An arginine sits among acidic side chains on the strands of this target, a GPW/gp25 family protein from Kordiimonadales, with a hydrophobic patch nearby. The binder is an antibody Fv, numbered sequentially along each chain. All structures and binding effects here are predicted by a model, and none is an experimental result.

Target: MVTLEEDIVQSLIILLGTTPGERPMRPDYGCDLHRYLFEELDDSLCRYLRNLIQIAINRYEPRIDLNSVEYRADTAIGLIEFDIVYSVRTTSKVGNIVYPLYLEGGQPA

Starting Fv: VH: QVQLQQSGAELARPGASVKLSCKASGYTFTDYTIQWLKQRPGQGLEWIGAIIPANGKTKFTQKFKDKATLTADKSSTTAYMQLSSLASEDSAVYYCARTHIYLLDELYWGQGTTLTVSS VL: QAVVTQESALTTSPGETVTLTCRSSTGAGFFGRRTNWVQEKPDHLFTGLIGGAYNRFPGVPARFSGSLIGDKAALIITGAQTEDEAIYFCALIGIFDAVFGGGTKLTVL

The two are predicted to dock like this:
Amino acid sequence: MVTLEEDIVQSLIILLGTTPGERPMRPDYGCDLHRYLFEELDDSLCRYLRNLIQIAINRYEPRIDLNSVEYRADTAIGLIEFDIVYSVRTTSKVGNIVYPLYLEGGQPA
Amino acid sequence: QVQLQQSGAELARPGASVKLSCKASGYTFTDYTIQWLKQRPGQGLEWIGAIIPANGKTKFTQKFKDKATLTADKSSTTAYMQLSSLASEDSAVYYCARTHIYLLDELYWGQGTTLTVSS
Amino acid sequence: QAVVTQESALTTSPGETVTLTCRSSTGAGFFGRRTNWVQEKPDHLFTGLIGGAYNRFPGVPARFSGSLIGDKAALIITGAQTEDEAIYFCALIGIFDAVFGGGTKLTVL
Repeated sequence: MVTLEEDIVQSLIILLGTTPGERPMRPDYGCDLHRYLFEELDDSLCRYLRNLIQIAINRYEPRIDLNSVEYRADTAIGLIEFDIVYSVRTTSKVGNIVYPLYLEGGQPA
Repeated sequence: QVQLQQSGAELARPGASVKLSCKASGYTFTDYTIQWLKQRPGQGLEWIGAIIPANGKTKFTQKFKDKATLTADKSSTTAYMQLSSLASEDSAVYYCARTHIYLLDELYWGQGTTLTVSS
Repeated sequence: QAVVTQESALTTSPGETVTLTCRSSTGAGFFGRRTNWVQEKPDHLFTGLIGGAYNRFPGVPARFSGSLIGDKAALIITGAQTEDEAIYFCALIGIFDAVFGGGTKLTVL
């Protein structure tokens, strides 16, 4: 049996890992992060992806109030780590997850 | 219950190699990273590197890049660190620790392995 | 790369409240979920206290709490006891890195 807090974490991971259109009964559900896997990793891309995450969470995870989405990029390995901080509406507890996104870097010379 | 059981104390000669193990149990091994740390007497903790067992990716600090090799065996849920070209400054207690890939809020420690390098 | 700074030493008395702080060169607010507090007692006995900046691990006494205050992480010991004399490390945990502070030696007189 999962707690409310555990269920919310699992829901966020599923939401952020789902490409819109993957769920036939919920075609708008998800976050279109994988569309950008082959983009060059820079600060502009990171800010754009952060905005996509904010929109998806606000739309599809109503049990929380989203406090912040911060990011850290490691260009050497093509990794963006998103630090997601939220408050659970029913308990007021602060929660966090970190969501990694690995870019493939499809732009070699 | 979560457990990281590290291999026993090692005594080695300068120039040799040693392979330290970290046996994980009580959790889903591939959901976590394994971090490795060094502590010399009277000094703080020094991060060596990490491995993601799920995909085998590794990273090291520059200092340990040519000193340490990290591997993980998913079937035995065991992580390994090999240290090469041992010198007296490699004498230390070495720890493995795990943290959840998505949560990063839990740093669970093994008990440490003491390595002594002496002639 | 990130540098984590802690007080080198603090002294308190039994029953007092003491606050240990932790600052990152990259700003602690961006990595709230990443903050861990670890206690070292004699003979290299490391015990995790707080993860995710706030979450007390099972078995850790209730007098230990963690918080984020401005650009710092804090470990608060409410009603310090003589057995709390130890070295306390702050760590920022990433997927592919961990950055440890130098540790704060807490003396309880």

That arginine is target R72, and it starts out in a salt bridge with VL D97. VL R34 pairs with target E81 and D83, and VH K59 with target D74. In CDR-H3, VH Y102, L103 and L104 cover the hydrophobic patch of target V9, I13, V98, Y99 and P100. Each mutant is built on the current lead and compared with it, beginning with this Fv.

VH L107D with VL I95T ranks far better and becomes the current lead. In CDR-L3, the isoleucine rested against target E81 and P100. The threonine lies against target L79 and E81 and hydrogen bonds to E81 through both backbone and side chain. A hydroxyl plausibly suits that carboxylate better than a hydrocarbon does, though VH L107D may contribute without any stable contact.

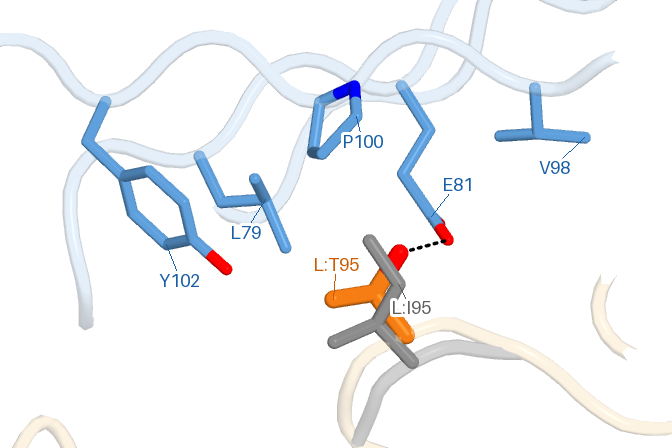
VL I95T is shown with the old side chain in gray, the new one in orange, and target L79, E81, V98, P100 and Y102 in blue. Each close-up shows one of several predicted models, with close polar atoms joined by dashes; the text counts only contacts that most of the models share.

With VH L103Q and VL F30G, predicted affinity decreases, so both are dropped. The glutamine still reaches target V9, but the glycine gives up the ring's contacts with target E70, Y71 and D83, and neighboring VL F31 leaves target R72. Lost CDR-L1 packing is a likely cause, although a polar amide beside valine could also cost something.

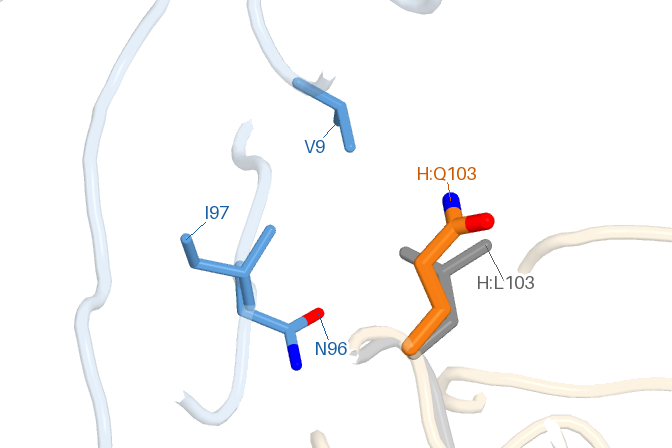
VH L103Q is shown with target V9, N96 and I97.

VL N55R/D97E leaves predicted binding essentially unchanged and is not kept. VL position 55 only grazes target N96 either way. Glutamate preserves the salt bridge to target R72, suggesting that this pairing tolerates a longer acid.

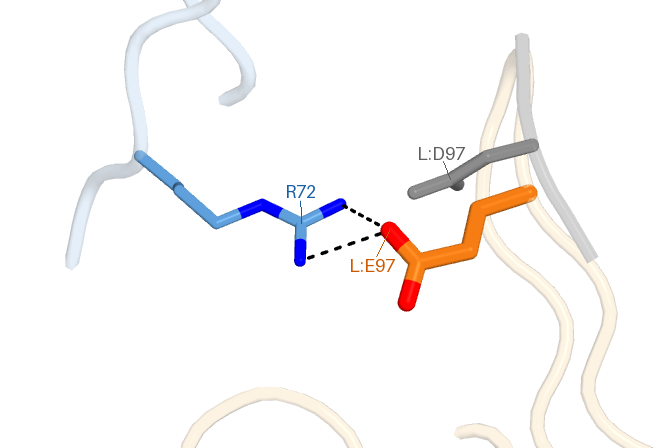
VL D97E appears beside target R72.

VH Y102F with VL F30Y ranks about level, and the current lead stays. The phenylalanine keeps the contacts with target I13, Y99 and P100 and the backbone hydrogen bond to V98, so the hydroxyl looks dispensable. VL Y30 loses its predecessor's contacts and VL F31 again leaves target R72, which cautions against blaming the glycine mutant's result on those losses alone.

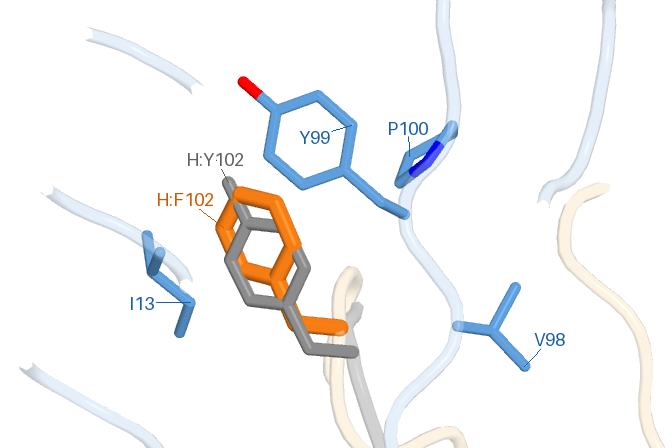
VH Y102F is drawn among target I13, V98, Y99 and P100.

VH Y102M/L104F is expected to hurt badly and is discarded. The tyrosine and leucine sat on the hydrophobic patch around target V98, whereas the mutant cannot be placed reliably on the target. Trading a flat ring for a flexible chain while adding bulk nearby may spoil the fit, but there are no trustworthy new contacts to check.

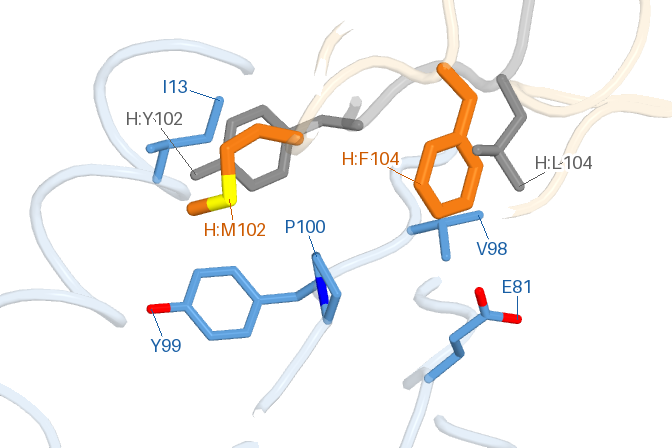
VH Y102M/L104F is shown with target I13, E81, V98, Y99 and P100.

Predicted binding is improved by VH E106L with VL G32R, and both carry forward. Neither the CDR-H3 position nor the CDR-L1 position holds a stable target contact before or after, so the contacts do not explain the gain.

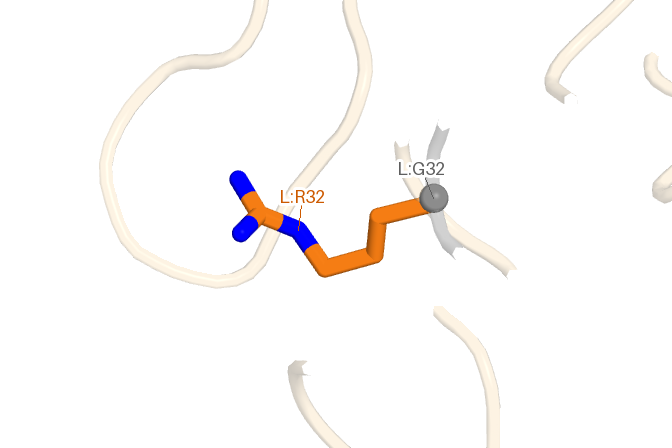
VL G32R is shown with no target residue near enough to draw.

VH K59P/L104F ranks worse and is set aside. Proline removes the CDR-H2 salt bridge to target D74, while phenylalanine meets target V98 as leucine did. Elsewhere, VL R34 gains a salt bridge to target E81 but approaches the like charge of R72. The missing lysine is a reasonable suspect, though its effect is not isolated.

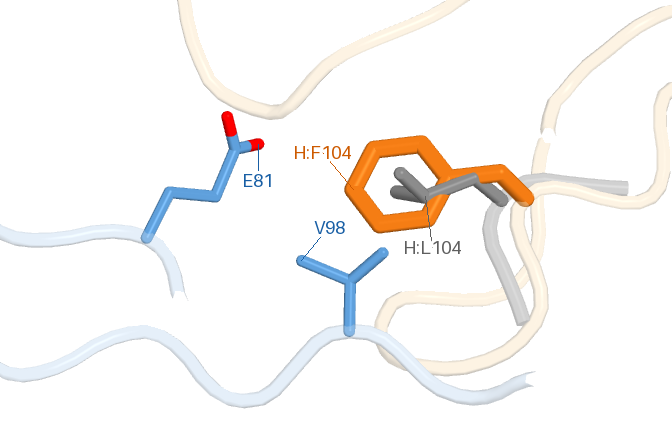
VH L104F appears with target E81 and V98.

For VL G52D/F96L, predicted affinity increases, making this the current lead. In CDR-L2, the aspartate settles against target N96, which glycine hardly reached. The leucine only brushes target I77 and Y102, where phenylalanine made fuller contact. The added contact may outweigh that loss, or the smaller residue may suit CDR-L3.

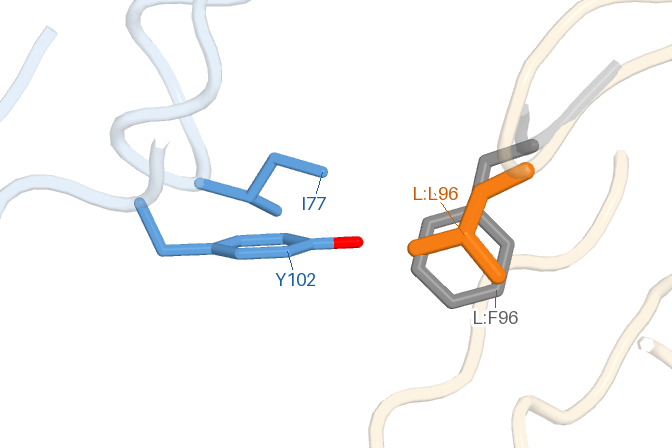
VL F96L is drawn with target I77 and Y102.

VH N55I with VL R34D reduces predicted binding and is rejected. The arginine formed a salt bridge with target D83, hydrogen bonded to N96 and lay against V98. The aspartate pairs with target R72 instead, but puts negative charge near D83. That exchange probably costs more than the isoleucine's closer contact with target Y102 can return.

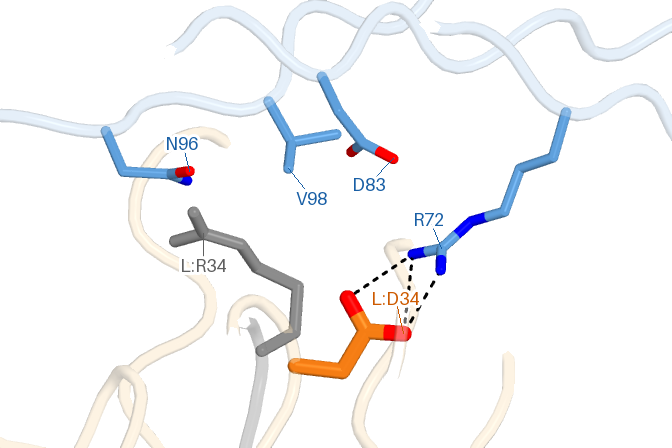
VL R34D is shown among target R72, D83, N96 and V98.

VH K57I with VL R33Y ranks far worse, so neither stays. VH position 57 keeps touching target Y102, but the tyrosine loses the arginine's contact with target V85. CDR-L1 contacts also change: VL G29 and F30 release target R72, while VL R32 engages target R72 and E81. Disturbing this loop may account for the drop.

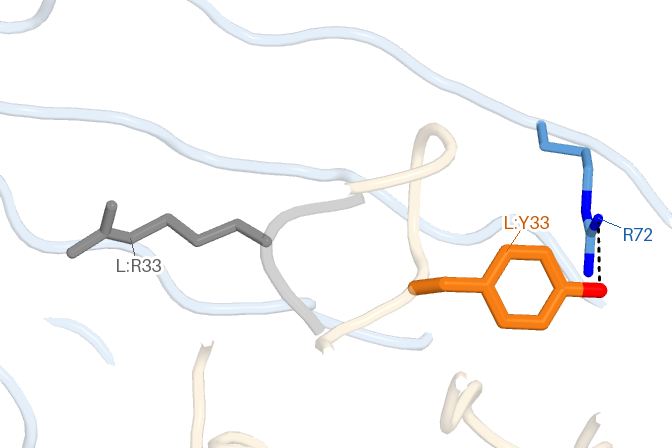
VL R33Y is shown near target R72, with the old binder overlaid on the new pose.

Predicted affinity decreases sharply with VH Y102I/L103A, which is dropped. The isoleucine retains only target I13, losing Y99, P100 and the backbone hydrogen bond to V98. The alanine no longer reaches target V9, and the pose shifts. These CDR-H3 side chains seem to help hold the loop against the target's strand.

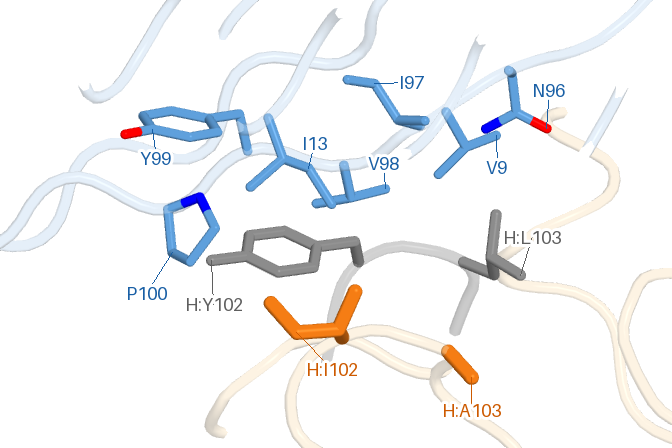
VH Y102I/L103A appears with target V9, I13 and N96 through P100.

VL F30P/D97A is expected to hurt greatly and is not adopted. In the current lead, VL F30 leans on target R72 and VL D97 pairs with its charge. Proline contacts target E70 instead, alanine makes no lasting contact, and VL G29 loses its backbone hydrogen bond to target R72. Stripping so much from one arginine is the likely problem.

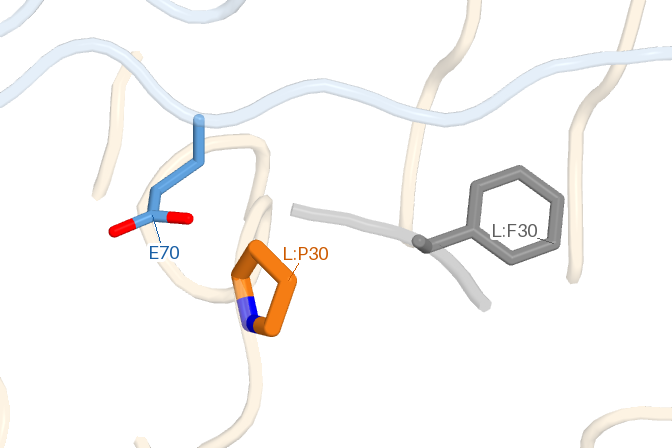
VL F30P is shown by target E70, with the old binder superimposed on the new pose.

VH L104K with VL D52E ranks worse, leaving the current lead in place. Lysine still meets target V98 but brings a charge to a nonpolar contact, and glutamate only skims target N96. VL G29 also lets go of target R72, and VL F31 of target E70 and Y71. Either mutation could be responsible.

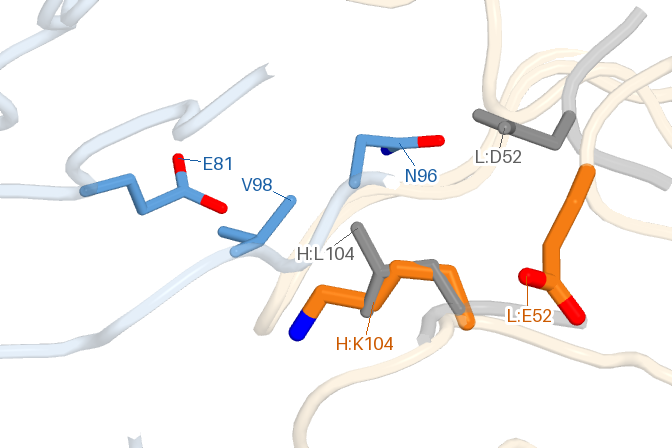
VH L104K and VL D52E are drawn with target E81, N96 and V98.

With VH K59L and VL R34S, predicted binding is strongly reduced, and both are discarded. The original residues formed salt bridges to target D74 and D83, respectively, and neither replacement can supply one. No dependable pose emerges, so lost charge pairing is only an inference from the old contacts.

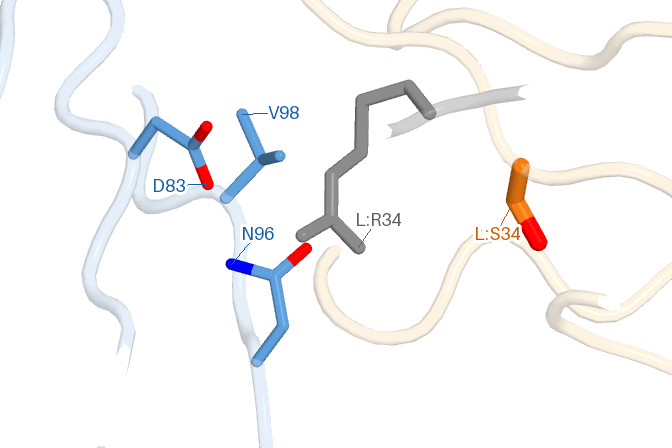
VL R34S is shown with target D83, N96 and V98.

VH L104T with VL F31Y ranks about the same and is not retained. Threonine maintains the contact with target V98. VL F31 touched target E70, Y71, R72, E81, D83 and V98, yet the tyrosine holds none of them steadily. New contacts may compensate: VH I52 with target Y102, VH I101 with target P100, and VL F30 with target Y71.

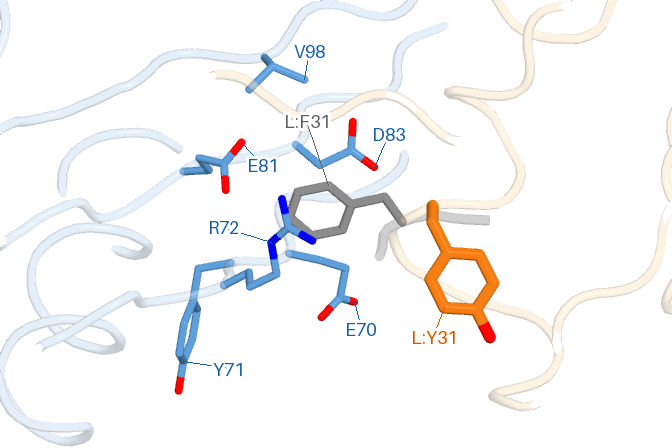
VL F31Y appears with target E70, Y71, R72, E81, D83 and V98.

VL F31Y/D97T brings a large decrease in predicted affinity and is rejected. Here the tyrosine touches and hydrogen bonds to target R72, while the threonine loses the salt bridge to it. VL R34 also ends up near that positive charge and loses its hydrogen bond to target N96. Since VL F31Y is tolerated in the preceding mutant, removing the acid is the likelier cause.

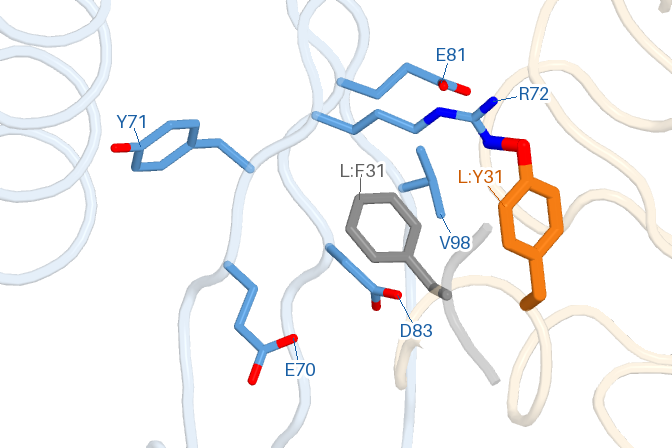
VL F31Y is drawn in this mutant with target E70, Y71, R72, E81, D83 and V98.

VH I52V with VL F30W is expected to help and becomes the current lead. The valine, like the isoleucine, has only glancing contact with target Y102. Tryptophan keeps the contact with target R72, and VL R33 gains one with target N96. A broader aromatic face could suit arginine's flat, charged group, though the two mutations are not tested separately.

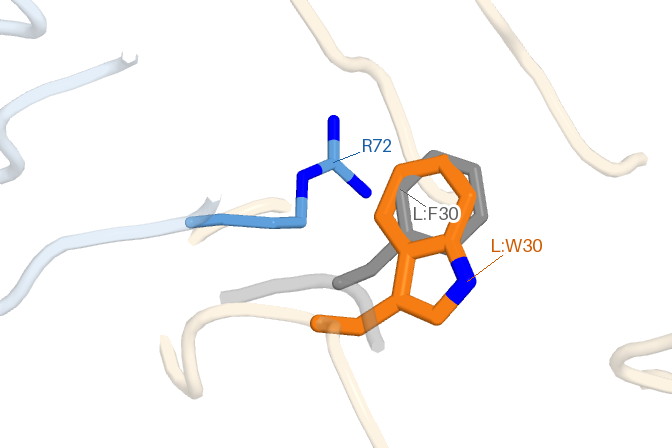
VL F30W is shown beside target R72.

VH N55I with VL G94S ranks worse and is dropped. Isoleucine again makes closer contact with target Y102, and serine hydrogen bonds to target R72, which glycine scarcely touched. However, VL D97 loses its salt bridge to that arginine and VL D52 leaves target N96. The new hydrogen bond appears to be a poor trade for those interactions.

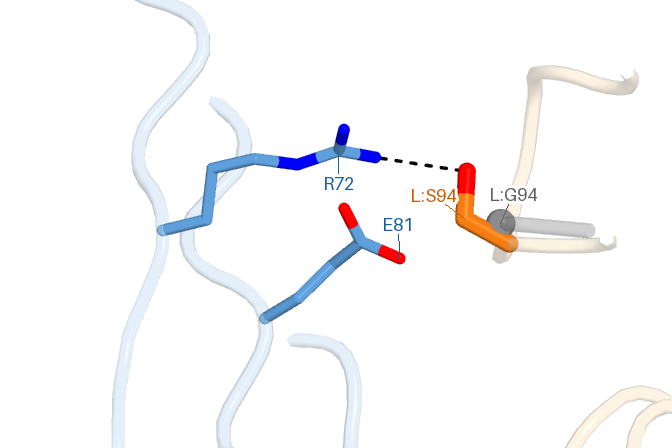
VL G94S appears with target R72 and E81.

The best design overall carries VH I52V/E106L/L107D and VL F30W/G32R/G52D/I95T/F96L. It ranks far better than the starting Fv, and its interface is predicted with confidence.

Final Fv: VH: QVQLQQSGAELARPGASVKLSCKASGYTFTDYTIQWLKQRPGQGLEWIGAIVPANGKTKFTQKFKDKATLTADKSSTTAYMQLSSLASEDSAVYYCARTHIYLLDLDYWGQGTTLTVSS VL: QAVVTQESALTTSPGETVTLTCRSSTGAGWFRRRTNWVQEKPDHLFTGLIGDAYNRFPGVPARFSGSLIGDKAALIITGAQTEDEAIYFCALIGTLDAVFGGGTKLTVL

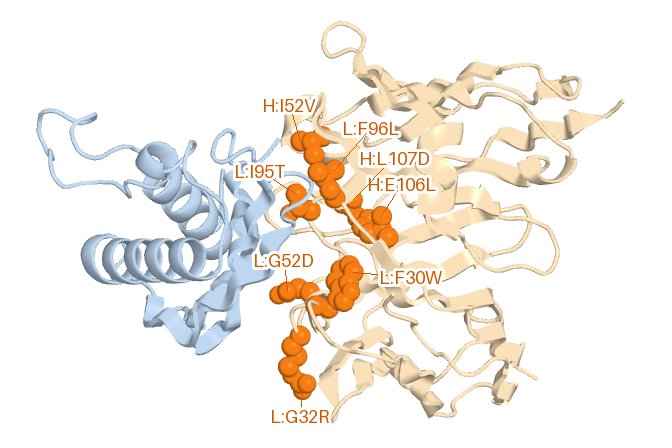
The whole final complex shows the target in pale blue, the binder in pale orange, and side chains that differ from the start as orange spheres.

For a binder to this site, the predictions favor surrounding target R72 with an acid at VL 97 and aromatic rings at VL 30 and 31, tryptophan and phenylalanine in the best design. They also favor threonine at VL 95 to hydrogen bond with target E81, aspartate at VL 52 against target N96, arginines at VL 33 and 34 near target V85, N96 and V98, and lysine at VH 59 opposite target D74. On the hydrophobic patch, they favor tyrosine or phenylalanine at VH 102, with its backbone bonded to target V98, and leucines at VH 103 and 104, though threonine seems tolerated at 104.

Because the mutations come in pairs, these preferences are inferences. The predictions argue against removing the ring at VH 102, neutralizing VL D97, replacing those basic residues, putting glycine or proline at VL 30, or adding bulk or charge at VH 104.